# Substitutions in a minibinder against an anti-sigma factor antagonist

The target is an anti-sigma factor antagonist from an Ignavibacteria bacterium.

Target sequence: MTENEQITERLVDETLIVALSGQFTGGEESEAFQTVLQRALVNGSKTVVVDLERVAYINSSFIGGLLAAHTSISRKGGAIVLCNVPEALQQILHVTRLDNVFDSYSSVDEALDAHNNDQ

Starting minibinder: SNHMSYEELARLSRRLLRRLDRLGDEDDRFVRFLRRLVRDQAEVLEEYRNNEQIRQLIAVIVSKVEKEVEEAEEEAEAQ

Predicted starting complex, target first:
Amino acid sequence: MTENEQITERLVDETLIVALSGQFTGGEESEAFQTVLQRALVNGSKTVVVDLERVAYINSSFIGGLLAAHTSISRKGGAIVLCNVPEALQQILHVTRLDNVFDSYSSVDEALDAHNNDQ
Amino acid sequence: SNHMSYEELARLSRRLLRRLDRLGDEDDRFVRFLRRLVRDQAEVLEEYRNNEQIRQLIAVIVSKVEKEVEEAEEEAEAQ
Repeated sequence: MTENEQITERLVDETLIVALSGQFTGGEESEAFQTVLQRALVNGSKTVVVDLERVAYINSSFIGGLLAAHTSISRKGGAIVLCNVPEALQQILHVTRLDNVFDSYSSVDEALDAHNNDQ
Repeated sequence: SNHMSYEELARLSRRLLRRLDRLGDEDDRFVRFLRRLVRDQAEVLEEYRNNEQIRQLIAVIVSKVEKEVEEAEEEAEAQ
């Protein structure tokens, strides 16, 4: 199934890596992302790494959805972490103090190292 | 209509904090997380009260928290 080429998934141990590309503004692409996150929740993934390297644009709806998914996964002891966060999103996270909620890393490998080393 | 004023957001935030206090088990990690989030948004709202773009973002964040509080209250009533 290649429903949405803006989203790719790969599983590394119990960590789901979700790479996003293009823009995410509340349409079908954002719904597809939420579906991926809900599937990760049902499947019991401990950590979801969201790779934003190729993201061109996001809006407040994306941030709200990310927060909602984080709260759901966090209730089960999991986490959503970010990597390759564009400068514009870093500014938004800082202003809203959501940088205290989402850990972010400069690469997927750093995110994996940080969460694999907890063992 | 979909724009919440500073006053509406401030009132909503205060109501949410009171609702979280009623749910308010200090040992509940999720309730503590929501309470901290609402307090942070109230502080951001005061700092950026004249910034419409930041105010709209706060409204989105607080609306998501309101949904989580509502679900937690429904679970508490079912028990």

Every structure and binding effect described here is computed rather than measured.

## Step 1. Phe30→His

Against the starting design, the Phe30→His variant wins on predicted affinity. In the binder's second helix, Phe30 lies against the target's Thr71 and Arg75, whereas histidine keeps only Arg75. A more polar ring may suit these polar neighbours, although the contacts alone do not explain the gain. His30 is carried forward.

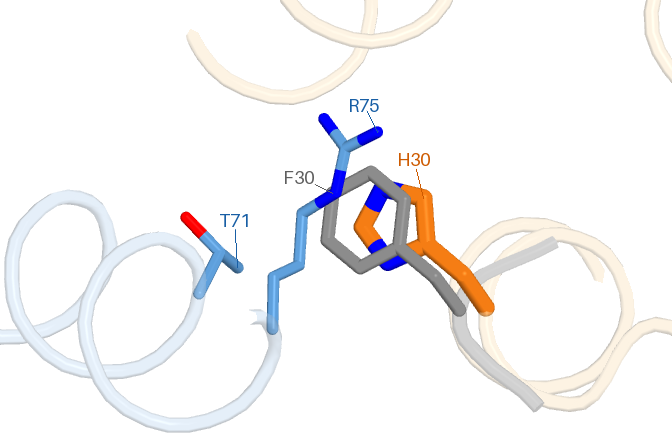
Phe30→His beside the target's Thr71 and Arg75, with the old side chain gray, the new one orange and target residues blue. Dashes in these pictures mark polar contacts in a single prediction; the text goes by what most predictions agree on, which may be fewer bonds.

## Step 2. Phe33→Leu

Versus the running best, Phe33→Leu is predicted to bind about equally well. One turn further along the helix, phenylalanine touches the target's His70 and Val101. Leucine meets the target's Thr71 instead, as does the binder's His30. The exchange appears even, suggesting that an aromatic ring is dispensable here. Phe33 stays.

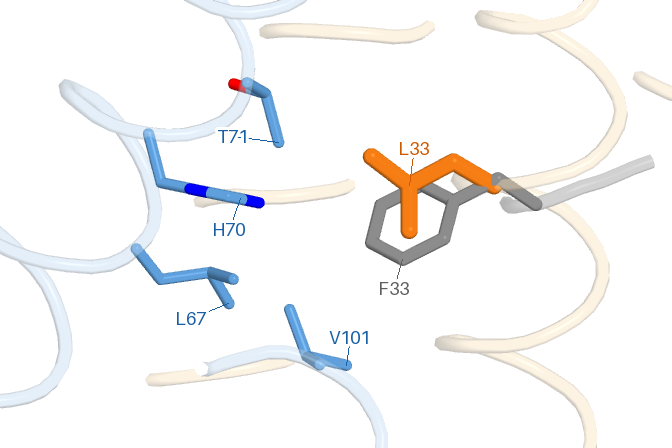
Phe33→Leu with the target's Leu67, His70, Thr71 and Val101.

## Step 3. Lys64→Trp

With Lys64→Trp applied, predicted binding is enhanced. Lysine, in the binder's third helix, contacts only the target's Gly64, while tryptophan spreads over the target's Leu67, Ala68 and Thr71. The broad indole ring probably buries more of this helical surface, outweighing the loss of the binder's Leu37 packing and of a salt bridge from its Glu75 to the target's Arg75. Trp64 joins the running best.

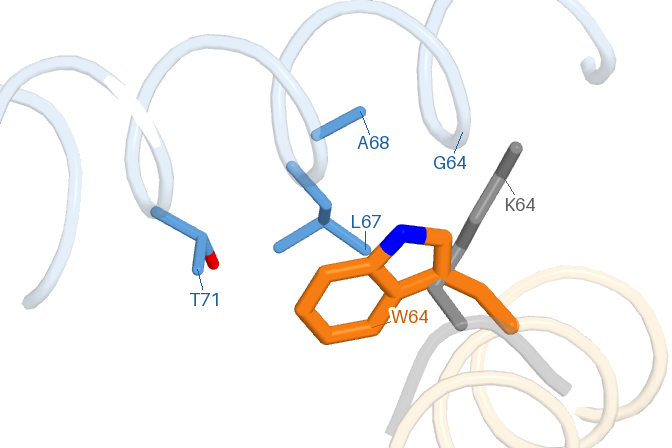
Lys64→Trp with the target's Gly64, Leu67, Ala68 and Thr71.

## Step 4. Asp40→Glu

The Asp40→Glu variant's affinity is estimated to be lower than that of the running best. Aspartate, in the second helix, rests against Arg97 in a target loop, but glutamate only grazes that residue and the target's Asn100. The binder's Glu43 also stops packing against Arg97, although its Glu47 gains a salt bridge there. Since the charge is unchanged, the extra length seems responsible. Asp40 is retained.

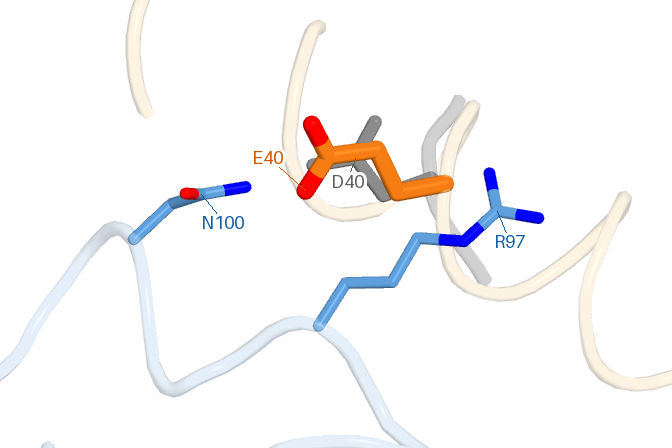
Asp40→Glu near the target's Arg97 and Asn100.

## Step 5. Leu37→Ile

According to the prediction, Leu37→Ile makes the binder no better or worse at holding the target. This second-helix leucine brushes the target's Leu67, Leu98 and Val101, and isoleucine brushes the last two. The binder's Trp64 loses contact with the target's Thr71. Such light packing apparently tolerates another hydrophobic residue of the same size. Leu37 remains.

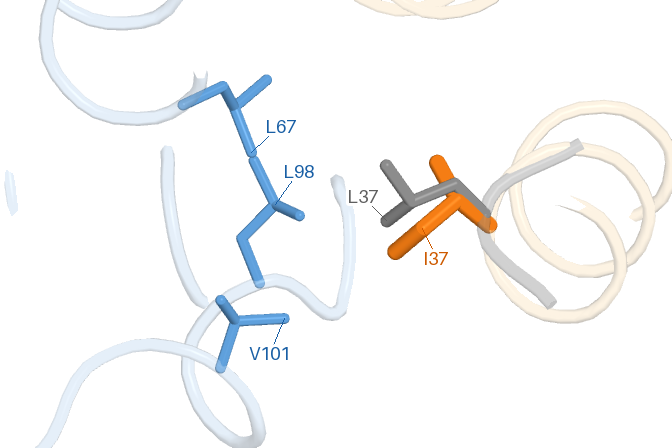
Leu37→Ile with the target's Leu67, Leu98 and Val101.

## Step 6. Val44→Ile

The Val44→Ile form is expected to grip the target about as tightly as the running best. Valine, also in the second helix, sits against the target's Val95, Thr96 and Arg97. Isoleucine keeps the last two, while the binder's Glu43 and Tyr48 lose some packing. Both residues branch at the β-carbon, which may be why the extra carbon is tolerated. Val44 is kept.

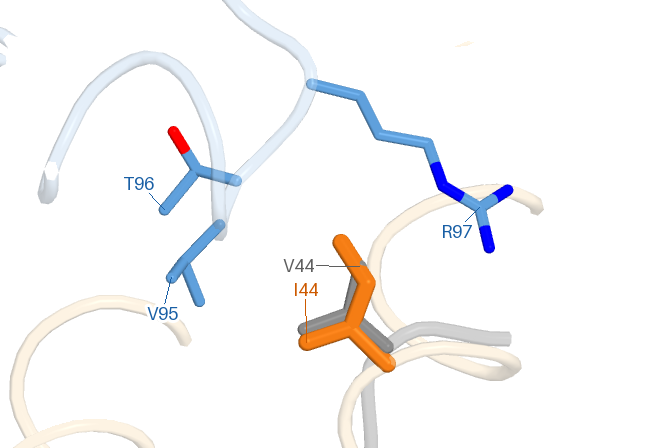
Val44→Ile beside the target's Val95, Thr96 and Arg97.

## Step 7. Gln41→Arg

Against the running best, the Gln41→Arg variant loses heavily on predicted affinity. From the second helix, glutamine hydrogen-bonds to the backbone of the target's Thr96. Arginine bonds to the backbone of both Thr96 and Arg97, but the binder's Asp40 and Glu43 cease to pack against Arg97. The long, positive side chain may disturb that arrangement at a cost the additional bond cannot repay. Gln41 stays.

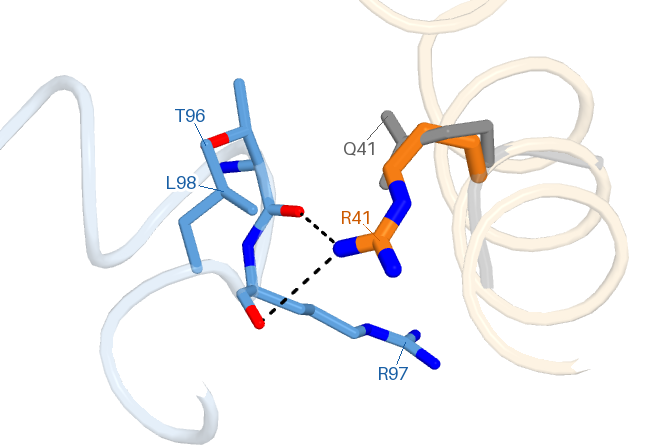
Gln41→Arg with the target's Thr96, Arg97 and Leu98.

## Step 8. Asp40→Ala

Versus the running best, Asp40→Ala is modelled to bind far worse. Alanine still touches the target's Arg97 but offers it no negative charge, and the binder's Glu43, Leu57 and Ile61 each lose a packing contact. Read alongside the glutamate variant, this suggests that the position needs both a carboxylate and a short reach. The substitution is discarded.

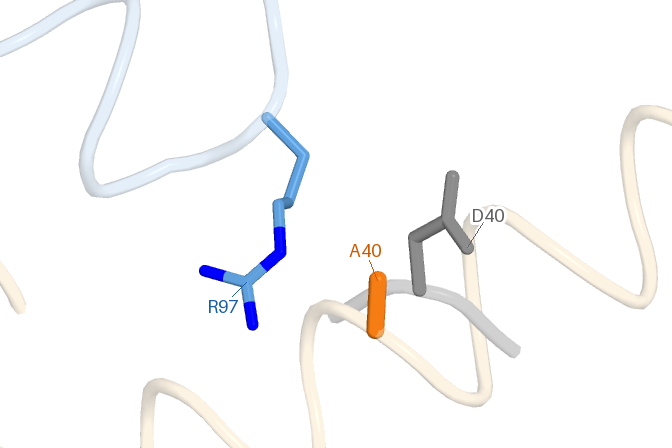
Asp40→Ala beside the target's Arg97.

## Step 9. Glu43→Lys

With Glu43→Lys applied, binding to the target is presumably reduced. Glutamate, a turn beyond the binder's Asp40, packs against the target's Arg97 and forms a salt bridge with it. Lysine preserves the packing but brings two positive charges together, so replacing attraction with repulsion is the likely cause. Glu43 is retained.

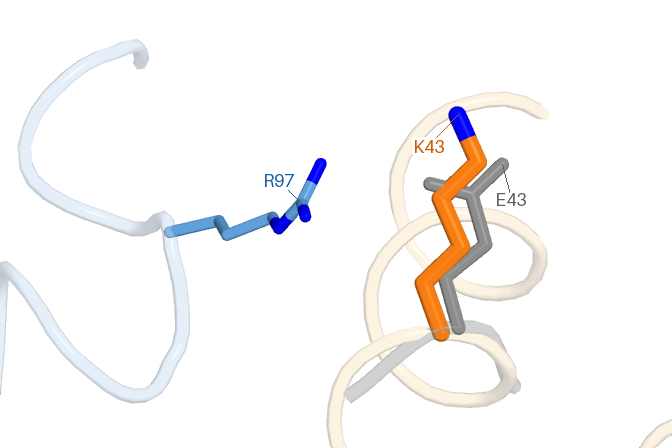
Glu43→Lys beside the target's Arg97.

## Step 10. Gln41→Asn

The Gln41→Asn variant's estimated affinity falls below that of the running best. Asparagine keeps the backbone hydrogen bond to the target's Thr96 and also packs against that residue. However, the binder's Glu43 and Val44 both lose hold of the target's Arg97. Making the same bond with a shorter amide may shift the helix relative to the target loop. Gln41 remains.

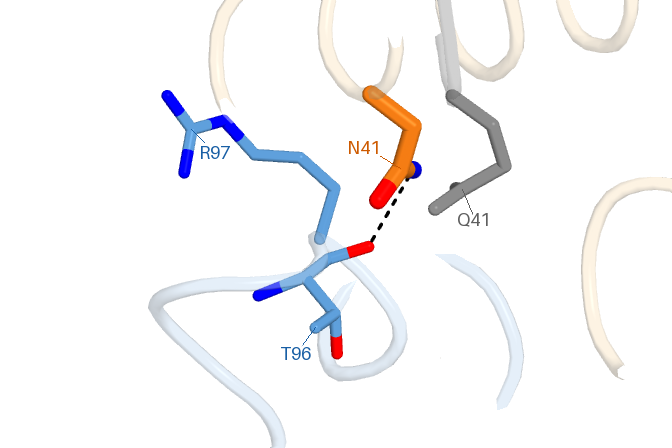
Gln41→Asn with the target's Thr96 and Arg97.

## Step 11. Leu37→Trp

According to the prediction, Leu37→Trp makes the binder much worse at holding the target. In place of leucine's light hydrophobic contacts, tryptophan hydrogen-bonds to the backbone of the target's Thr96 and lies against Arg97. The binder's Asp40 and Glu43 lose their packing with that arginine, and its Phe33 leaves the target's His70. The bulky ring seems to displace more useful contacts than it makes, and is not kept.

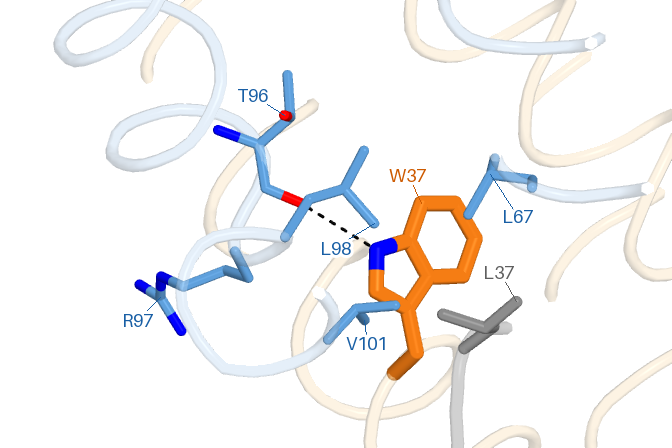
Leu37→Trp with the target's Leu67, Thr96, Arg97, Leu98 and Val101.

## Step 12. Leu57→Tyr

The Leu57→Tyr form is predicted to grip the target more tightly than the running best. Leucine, in the third helix, contacts the target's Ser60, Ile92 and Thr96. Tyrosine gives up Thr96 but adds Asn59 and Ile63, and the binder's Ile61 also reaches Ile63, while its Val44 loses the target's Arg97. A large ring with a polar tip plausibly suits this mixture of hydrophobic and polar residues. Tyr57 is carried forward.

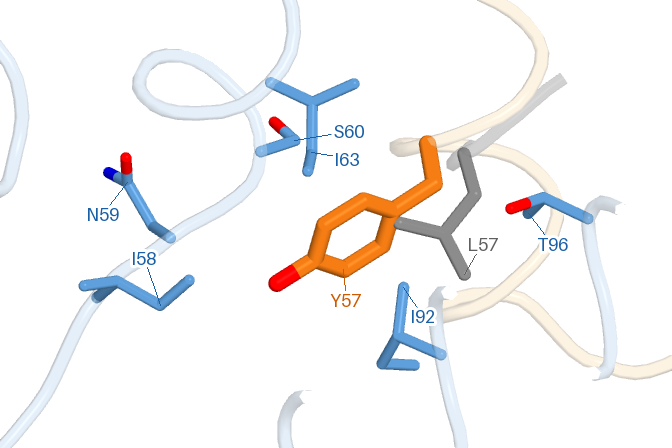
Leu57→Tyr with the target's Ile58, Asn59, Ser60, Ile63, Ile92 and Thr96.

## Step 13. Val44→Leu

Against the running best, the Val44→Leu variant loses by a wide margin on computed affinity. Valine now touches the target's Val95 and Thr96. Leucine adds Arg97, but the binder's Glu43 stops packing there. Unlike the tolerated isoleucine, leucine branches further from the backbone, which may put bulk where there is little room. Val44 stays.

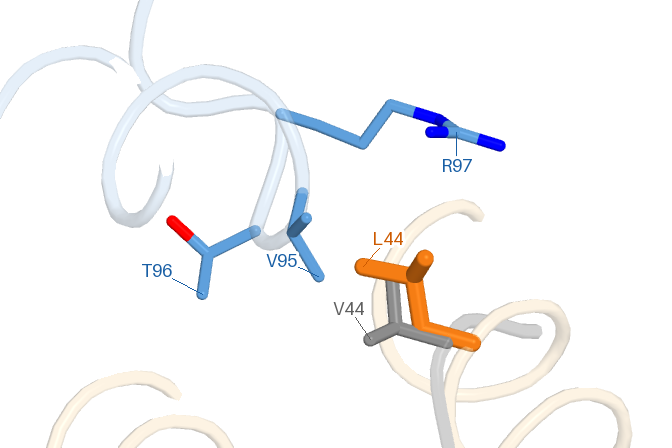
Val44→Leu beside the target's Val95, Thr96 and Arg97.

## Step 14. Tyr57→Asn

Versus the running best, Tyr57→Asn is expected to bind worse. Asparagine retains only the target's Ile92, giving up Asn59, Ser60 and Ile63. A small amide evidently cannot cover the surface that the ring spans, and Tyr57 is retained.

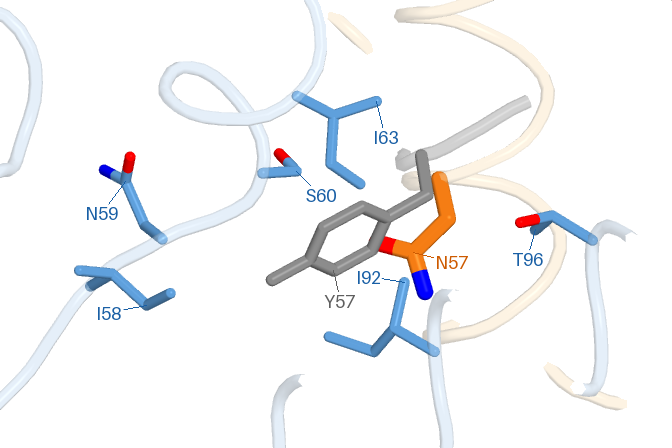
Tyr57→Asn with the target's Ile58, Asn59, Ser60, Ile63, Ile92 and Thr96.

## Step 15. Leu37→Ala

With Leu37→Ala applied, modelled binding is reduced. Leucine only skims the target's Leu67 and Leu98, but alanine makes no persistent contact at all. The binder's His30 also loses its contact with the target's Thr71 and a hydrogen bond to Arg75. Together with the isoleucine and tryptophan variants, this suggests that a medium-sized hydrophobic residue helps seat the helix. Leu37 remains.

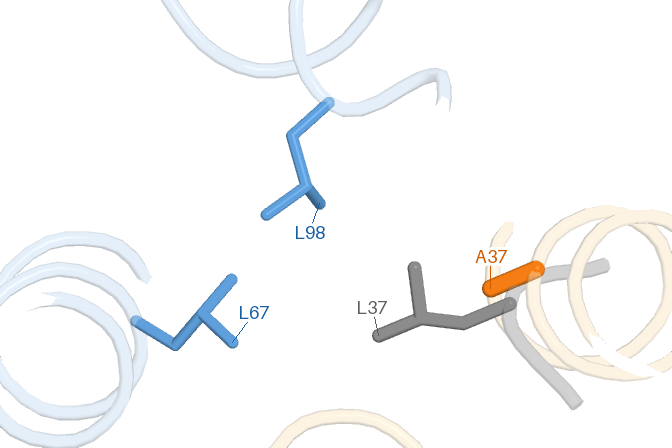
Leu37→Ala near the target's Leu67 and Leu98.

## Step 16. Val44→Met

The Val44→Met variant's affinity is estimated to be far lower than that of the running best. Methionine keeps the target's Val95 but trades Thr96 for Arg97. That exchange hardly explains so large a drop, but the result, like leucine's, is consistent with a preference for a compact, β-branched side chain. Val44 is kept.

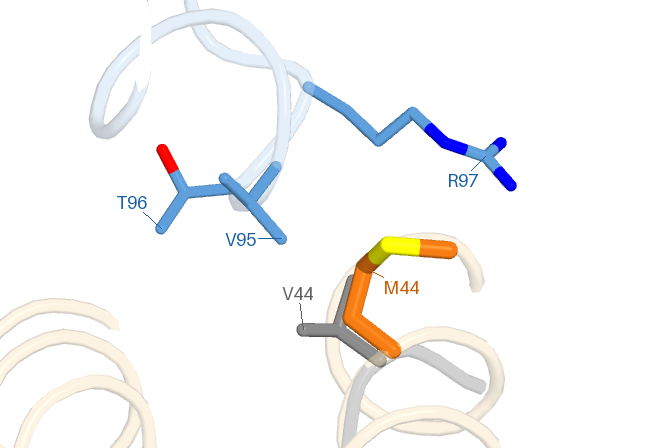
Val44→Met beside the target's Val95, Thr96 and Arg97.

## Step 17. Tyr57→Arg

According to the prediction, Tyr57→Arg leaves the binder much worse at holding the target. Of tyrosine's target partners, arginine keeps only Ile92, and the binder's Ile61 loses the target's Ile63. Length apparently cannot replace a ring, and a charge beside these isoleucines may add a further penalty. Tyr57 stays.

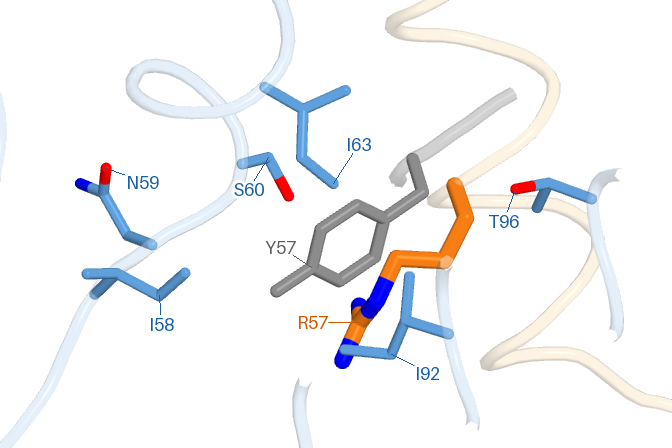
Tyr57→Arg with the target's Ile58, Asn59, Ser60, Ile63, Ile92 and Thr96.

## Step 18. Gln41→Tyr

The Gln41→Tyr form is computed to grip the target less tightly than the running best. Tyrosine preserves the backbone hydrogen bond to the target's Thr96 and adds packing there. Further away, the binder's Trp64 gains hydrogen bonds, but its His30 and Phe33 lose their contacts with the target's Thr71, Arg75 and His70. Every replacement at this position keeps the Thr96 bond, so glutamine's advantage probably lies in making it without disturbing other contacts. Gln41 remains.

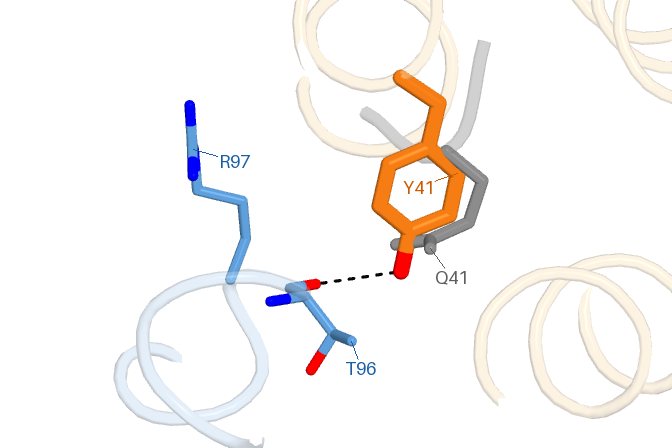
Gln41→Tyr with the target's Thr96 and Arg97.

## The final design and what the target favors

The best design combines Phe30→His, Lys64→Trp and Leu57→Tyr. It is predicted to bind far better than the starting design, with a confidently modelled interface.

Final sequence: SNHMSYEELARLSRRLLRRLDRLGDEDDRHVRFLRRLVRDQAEVLEEYRNNEQIRQYIAVIVSWVEKEVEEAEEEAEAQ

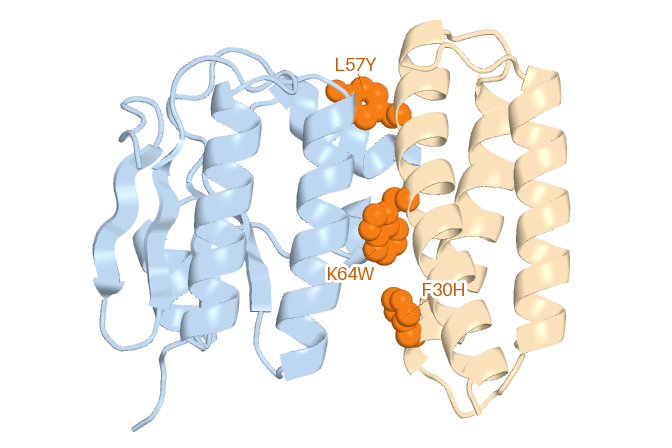
The final complex, with the target pale blue, the binder pale orange and the side chains that differ from the start as orange spheres.

On the binder's third helix, the predictions favor broad aromatic side chains: Tyr57 across the target's Asn59, Ser60, Ile63 and Ile92, and Trp64 over its Leu67, Ala68 and Thr71. The binder's Ile61, never varied, supplies hydrophobic packing between them.

On the second helix, they favor close fit and complementary charge. The target's Arg97 calls for a short acid at binder position 40 and another acid at 43, while the backbone of its Thr96 is best served by Gln41. Binder position 44 suits valine or isoleucine, 37 leucine or isoleucine, and 33 phenylalanine or leucine. Histidine is preferred to phenylalanine at 30, beside the target's Arg75.

The predictions argue against positive charge at binder positions 41, 43 and 57, a small polar residue at 57, very large or very small residues at 37, and leucine or methionine at 44. Above all, a new contact near the target's Arg97 seems a poor trade when it unsettles the acids already there.